The target is a bacterial DUF4160 domain-containing protein, or possibly one domain of it.

Target sequence: MSPTIFRERGYRFFFFSREESRSHVHVYCGSGEAKFWLEPEIELAKNYHLSRTQLKEIEGIIEAHYHELKSAWQRHFGS

Starting nanobody, numbered sequentially along the chain: QVQLQESGGGLVQPGGSLRLSCIASGRISDIFVIGWFRQVPGKERTFVSGISVRYDYIYYVNSVKGRFTISRDRAKNTVYLQMNSLKPEDTAVYYCAATLRRRLKTYWGQGTQVTVSS

Structure prediction before any mutation:
Amino acid sequence: MSPTIFRERGYRFFFFSREESRSHVHVYCGSGEAKFWLEPEIELAKNYHLSRTQLKEIEGIIEAHYHELKSAWQRHFGS
Amino acid sequence: QVQLQESGGGLVQPGGSLRLSCIASGRISDIFVIGWFRQVPGKERTFVSGISVRYDYIYYVNSVKGRFTISRDRAKNTVYLQMNSLKPEDTAVYYCAATLRRRLKTYWGQGTQVTVSS
Repeated sequence: MSPTIFRERGYRFFFFSREESRSHVHVYCGSGEAKFWLEPEIELAKNYHLSRTQLKEIEGIIEAHYHELKSAWQRHFGS
Repeated sequence: QVQLQESGGGLVQPGGSLRLSCIASGRISDIFVIGWFRQVPGKERTFVSGISVRYDYIYYVNSVKGRFTISRDRAKNTVYLQMNSLKPEDTAVYYCAATLRRRLKTYWGQGTQVTVSS
């Protein structure tokens, strides 16, 4: 039930449950997973087994996709 | 606080090329992403390509991948969009956009018209 927004460099980016109003994105790969806030700044929220190098790579992907991620959040959860 | 100035638009035949430039000035040190959007009259602006300022990570929408190349000259605070193999459906006003890390505020240029027609 957590549809993929996009995949990039072996990472799957998706929205999970809307239990929080604060925009965020979940990231999964074979070695682990993470959650990033998209507001008020792009910020790591939780990390499970991803390396510092992977987290920097993920942050760059999120930054480049920022406008599409925010638009996708709005479409998925509304208002 | 941030001013963006696009240039390089024009009229070109299908298959042709154009290079857009976007010069950023003002308080630009907090920008984390710079990108290009385009807008056809009566429709919303749509994302084309973006570049992460800190990491230089680049993203293109599928419809332009392989034909458009985003790049930047850090010394000139300029971002380019090289548009090759242009198609009539690429006709739009192209806008440069820059988003600040703090407050996530997006600044826009005035736009530059790109017209692809025979």

All structures and binding effects here come from computation rather than experiment.

## Design 1: F32K

The binder's F32, in CDR1, rests against the target's I42, E63 and Y66. What does F32K do?

It brings a large predicted loss, and the model cannot place the binder reliably. Lysine might seem to suit E63, but its charge is probably unwelcome beside I42 and Y66.

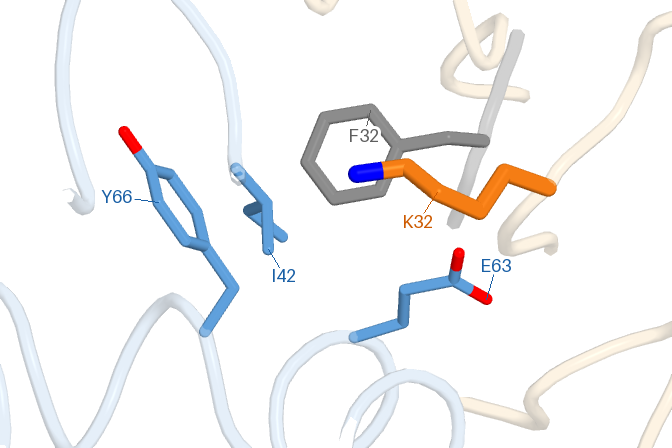
F32K beside target I42, E63 and Y66, with the old side chain gray, the new one orange and target residues blue. Here and below, any dashes link polar atoms that lie close in one sampled model; the description keeps to bonds found in a majority of the models.

## Design 2: F32R

Can F32R stand in for the same ring, against target I42, E63 and Y66?

Predicted affinity falls sharply, again with no trustworthy binding geometry. A second positive side chain faring this way suggests that the spot prefers nonpolar contact.

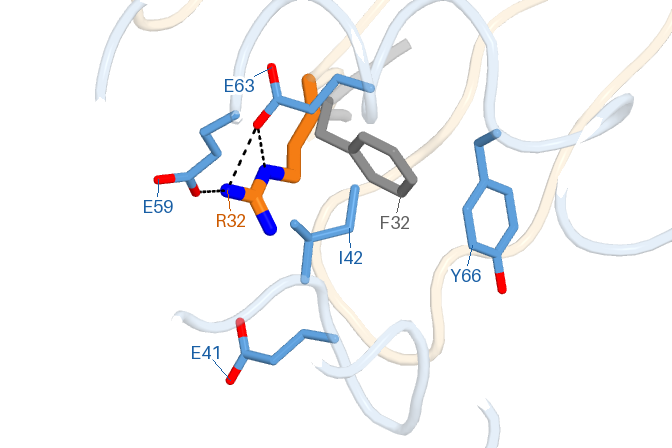
F32R with target E41, I42, E59, E63 and Y66.

## Design 3: V33I

The binder's V33, also in CDR1, touches target E63. Does the slightly larger V33I matter?

The model sees essentially no change. I33 meets target A64 instead, as does binder S52, while binder T99 loses its hydrogen bond to target H67. These shifts may cancel, and V33 stays.

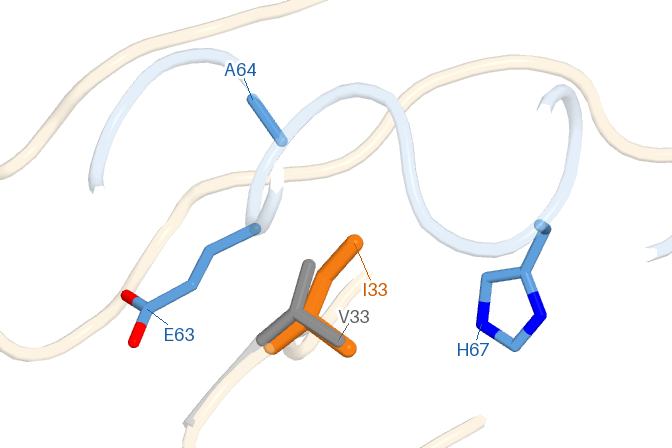
V33I with target E63, A64 and H67.

## Design 4: F32Y

F32Y adds a hydroxyl to the ring lying against target I42, E63 and Y66. How does it fare?

It scores far below the working design, and its position on the target is uncertain. Aromaticity is evidently not enough: the hydroxyl may be too polar or take too much room.

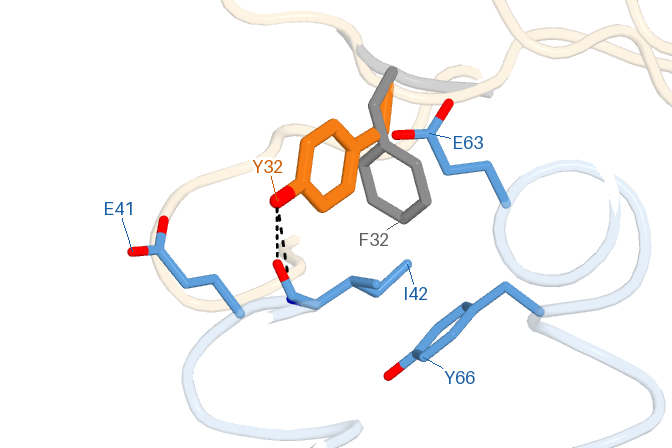
F32Y with target E41, I42, E63 and Y66.

## Design 5: G50N

The binder's G50, in CDR2, only grazes target A64. What follows from G50N?

The result is a predicted gain, and N50 enters the working design. It sits against A64 and hydrogen-bonds to that residue's backbone and to target H67. Filling a gap with a well-matched amide probably outweighs binder Y59's lost packing against target E68.

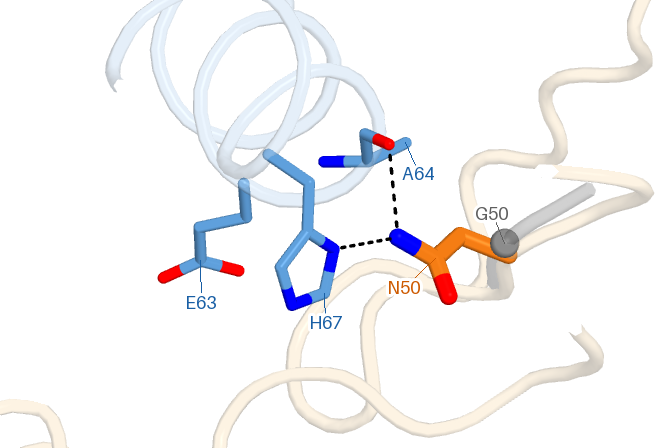
G50N with target E63, A64 and H67.

## Design 6: R103K

In CDR3, the binder's R103 brushes target P40. What is the effect of R103K?

Predicted affinity holds steady, so R103 remains. Lysine keeps both the charge and the faint contact, leaving little to distinguish the two.

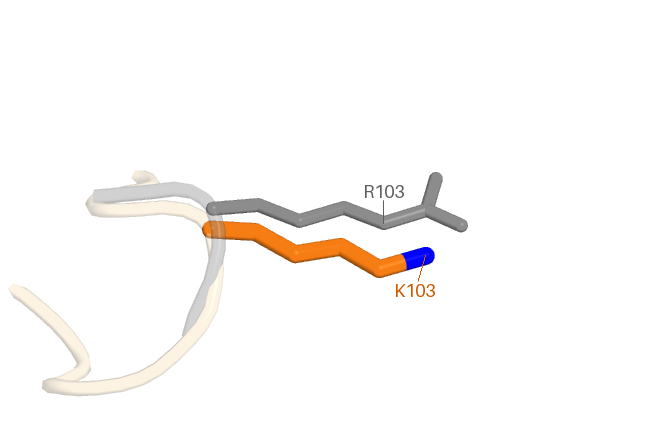
R103K, with no target residue near enough to draw.

## Design 7: F32M

What if F32M puts a flexible, sulfur-containing chain where the ring meets target I42, E63 and Y66?

This is computed to be favorable, and M32 is carried forward. It keeps the same partners, while binder L104 shifts from target E39 toward E41. Methionine is nonpolar, unlike the lysine and arginine tips or the tyrosine hydroxyl, and may mold to the site better than phenylalanine.

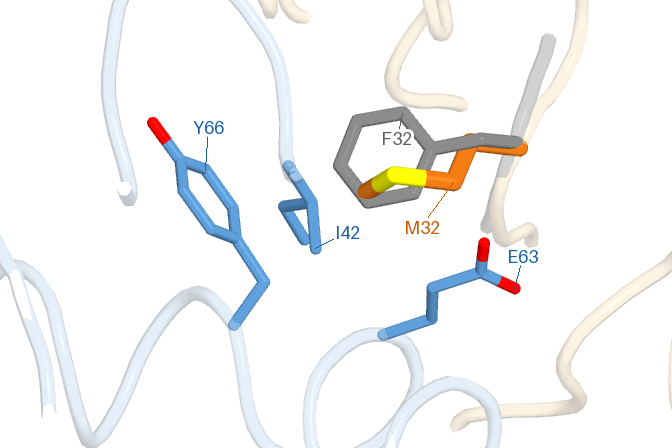
F32M with target I42, E63 and Y66.

## Design 8: V33R

The binder's V33 lies against the acidic target residue E63. How does V33R compare?

The design is much less likely to bind, by the model. R33 only skims target E63 and Y66 and forms no salt bridge. Binder S52 gains contact with target G60, and T99 loses its bond to H67. That bond also went with the tolerated V33I, so poor accommodation of a long, charged chain is the likelier cause.

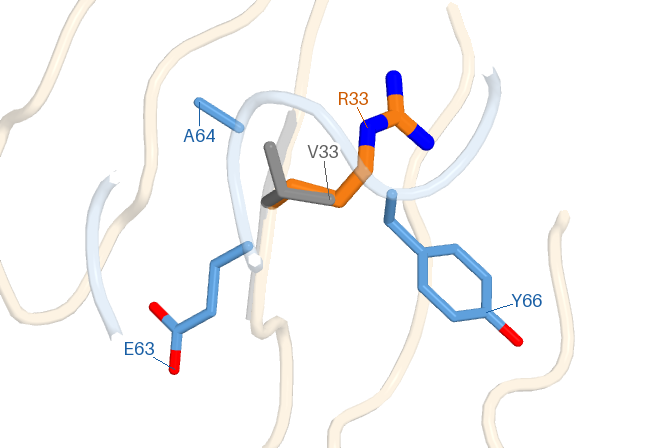
V33R with target E63, A64 and Y66.

## Design 9: Y57M

The binder's Y57, in CDR2, hydrogen-bonds to target E8 and also touches R9, G60, I61 and A64. What does Y57M change?

It scores level with the working design and is not kept. M57 contacts target R9, E57 and G60. The hydrogen bond to E8 appears dispensable.

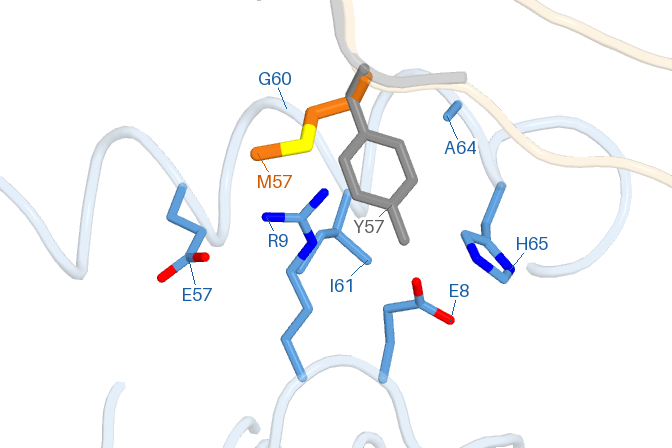
Y57M with target E8, R9, E57, G60, I61, A64 and H65.

## Design 10: Y55S

The binder's Y55, in CDR2, covers target K56, E59, G60 and E63 and hydrogen-bonds to E59. What happens with Y55S?

Predicted affinity hardly moves, and Y55 stays. S55 has only a glancing contact with G60, and binder R54 loses its salt bridge to E59. The contacts do not explain why so much is lost at so little cost.

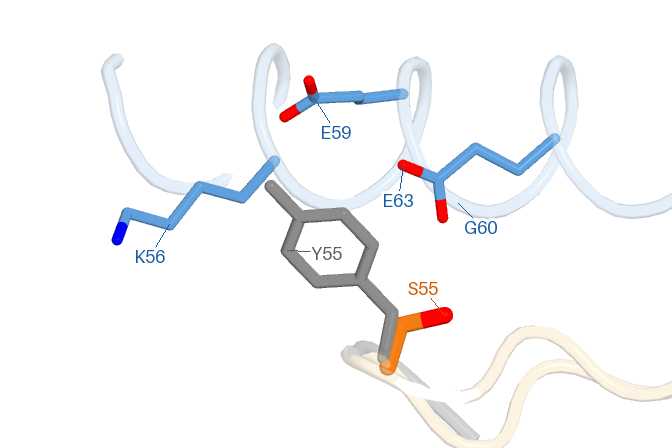
Y55S with target K56, E59, G60 and E63.

## Design 11: R54H

Next door, the binder's R54 forms a salt bridge with target E59. Can R54H take its place?

The replacement gives a predicted loss. H54 makes no lasting contact with the target, probably because histidine is shorter and mostly uncharged. Yet Y55S lost this bridge without penalty, so the bridge alone may not account for the difference.

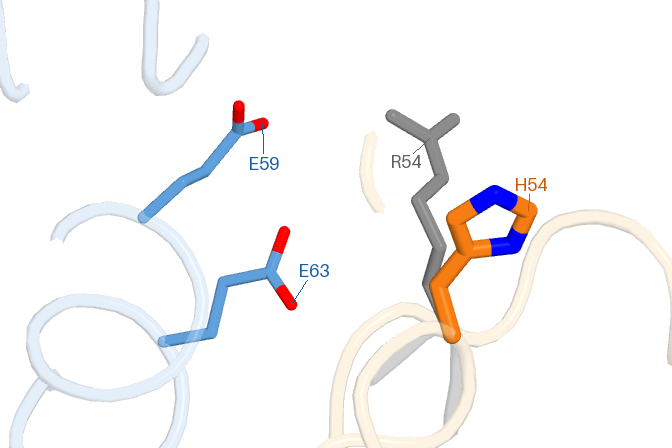
R54H with target E59 and E63.

## Design 12: Y57T

Y57T shrinks the side chain that spans target E8, R9, G60, I61 and A64. Which way does the prediction go?

Predicted affinity rises, and T57 joins the working design. It gives up E8 and R9 but keeps G60, I61 and A64. A compact, branched residue may fit this helix surface more snugly than tyrosine or methionine.

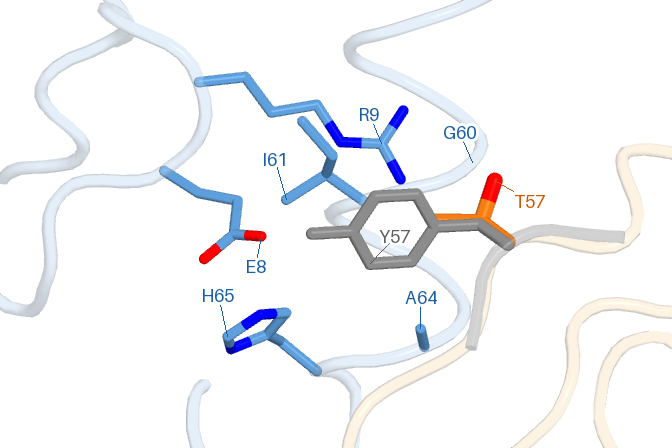
Y57T with target E8, R9, G60, I61, A64 and H65.

## Design 13: L100F

The binder's L100, in CDR3, has no persistent contact with the target. Does L100F make a difference?

The replacement is computed to be neutral and is left behind. F100 does not engage the target either, so its extra surface probably goes unused.

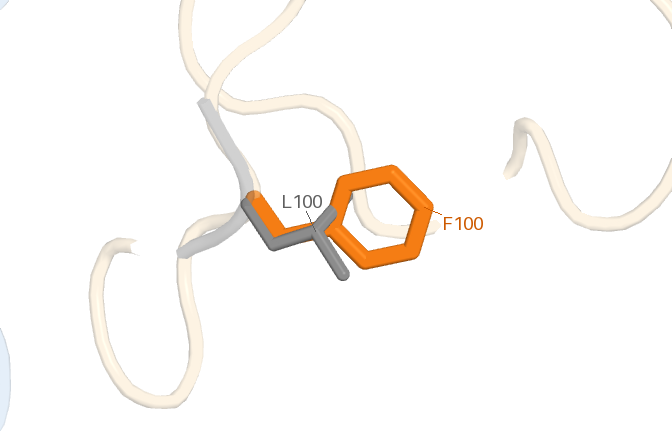
L100F, with no target residue close enough to show.

## Design 14: T57Q

The binder's T57 sits against target G60, I61 and A64. What comes of the longer amide in T57Q?

It scores below the working design. Q57 hydrogen-bonds to target R9 and still touches G60 and I61, but leaves A64, and binder R54 loses its bridge to E59. An exposed hydrogen bond seems a poor trade for threonine's close fit.

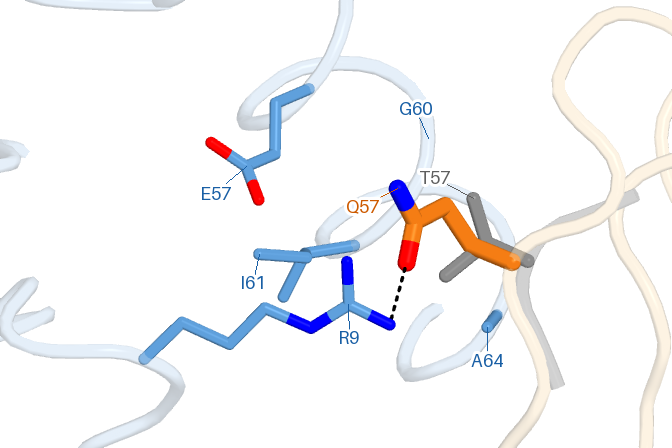
T57Q with target R9, E57, G60, I61 and A64.

## Design 15: R102T

The binder's R102, in CDR3, lightly touches target P40 and E41. What does removing its charge with R102T do?

There is no clear predicted gain or loss, and R102 is retained. T102 makes the same marginal contacts, suggesting that the charge contributes little despite the nearby glutamate.

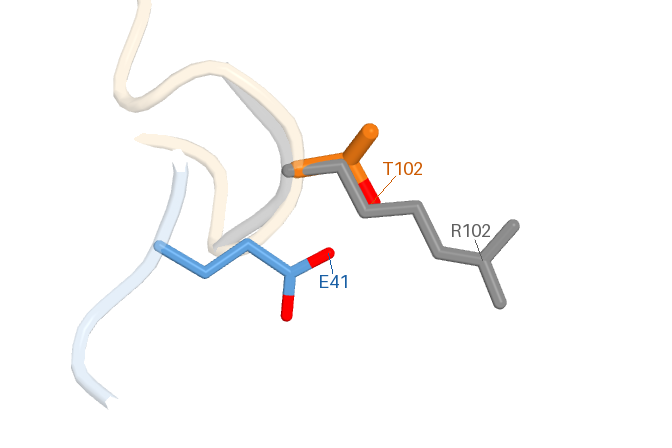
R102T with target E41.

## Design 16: R101P

The binder's R101, in CDR3, forms salt bridges with target E59 and E63. How does R101P fare?

It is computed to be unfavorable. P101 merely grazes target P40 and E41. Binder R54 picks up a bridge to E63, apparently not enough to compensate, and proline may also constrain the loop.

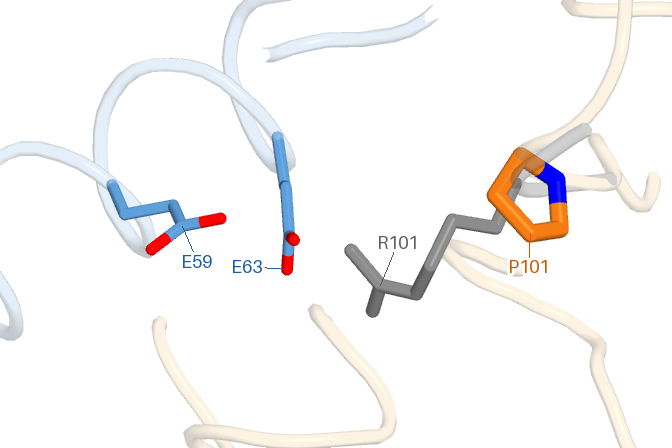
R101P with target E59 and E63.

## Design 17: Y55K

The binder's Y55 lies across target K56, E59, G60 and E63. What results when Y55K puts a positive charge there?

Predicted affinity falls steeply. K55 touches K56, E59 and G60 and forms salt bridges with E59 and E63. However, binder R54 and R101 both lose their bridges to E59, and binder S52 trades its hydrogen bond to E63 for simple contact. Since serine is tolerated, the likely problem is a new charge competing for glutamates that already have partners.

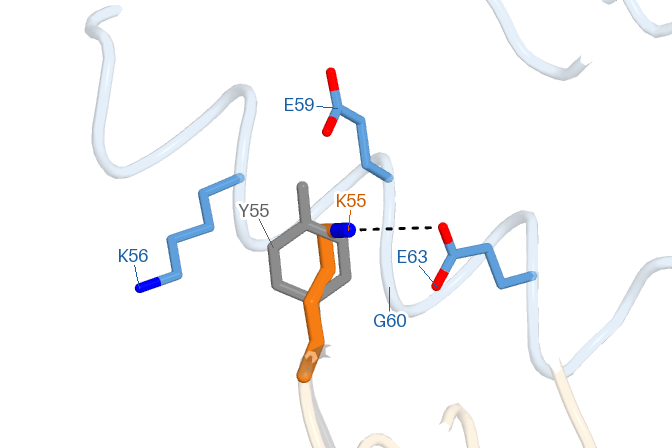
Y55K with target K56, E59, G60 and E63.

## What the predictions favor

The best design overall carries F32M+G50N+Y57T. It scores far above the starting nanobody, with a confidently modelled interface.

Final sequence: QVQLQESGGGLVQPGGSLRLSCIASGRISDIMVIGWFRQVPGKERTFVSNISVRYDTIYYVNSVKGRFTISRDRAKNTVYLQMNSLKPEDTAVYYCAATLRRRLKTYWGQGTQVTVSS

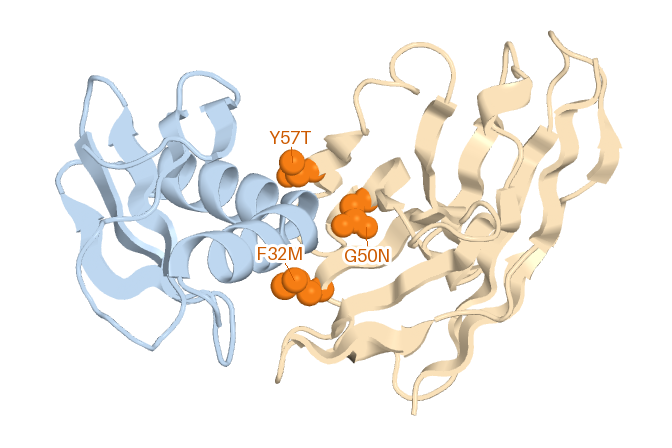
The final complex, with the target pale blue, the binder pale orange and the side chains of F32M+G50N+Y57T as orange spheres.

The interface centers on the target's helical stretch from K56 to E68 and its loop around P40 to I42. The predictions favor a nonpolar side chain at binder position 32, against target I42 and Y66, with methionine the best of those tried. They also favor valine or isoleucine at 33, asparagine at 50 to bond with target A64 and H67, and a compact threonine at 57 against target G60, I61 and A64.

Binder R54 and R101 are worth keeping opposite target E59 and E63. Binder F37, S52, Y59, T99 and L104 also make contact in the model, though they were never varied. Positions 100, 102 and 103 each tolerate the replacement tried, and 55 accepts serine.

The predictions argue against tyrosine at binder position 32, glutamine at 57, histidine at 54 and proline at 101. Above all, this acidic surface does not reward extra positive charge indiscriminately: adding it at 32, 33 or 55 brings a large predicted loss.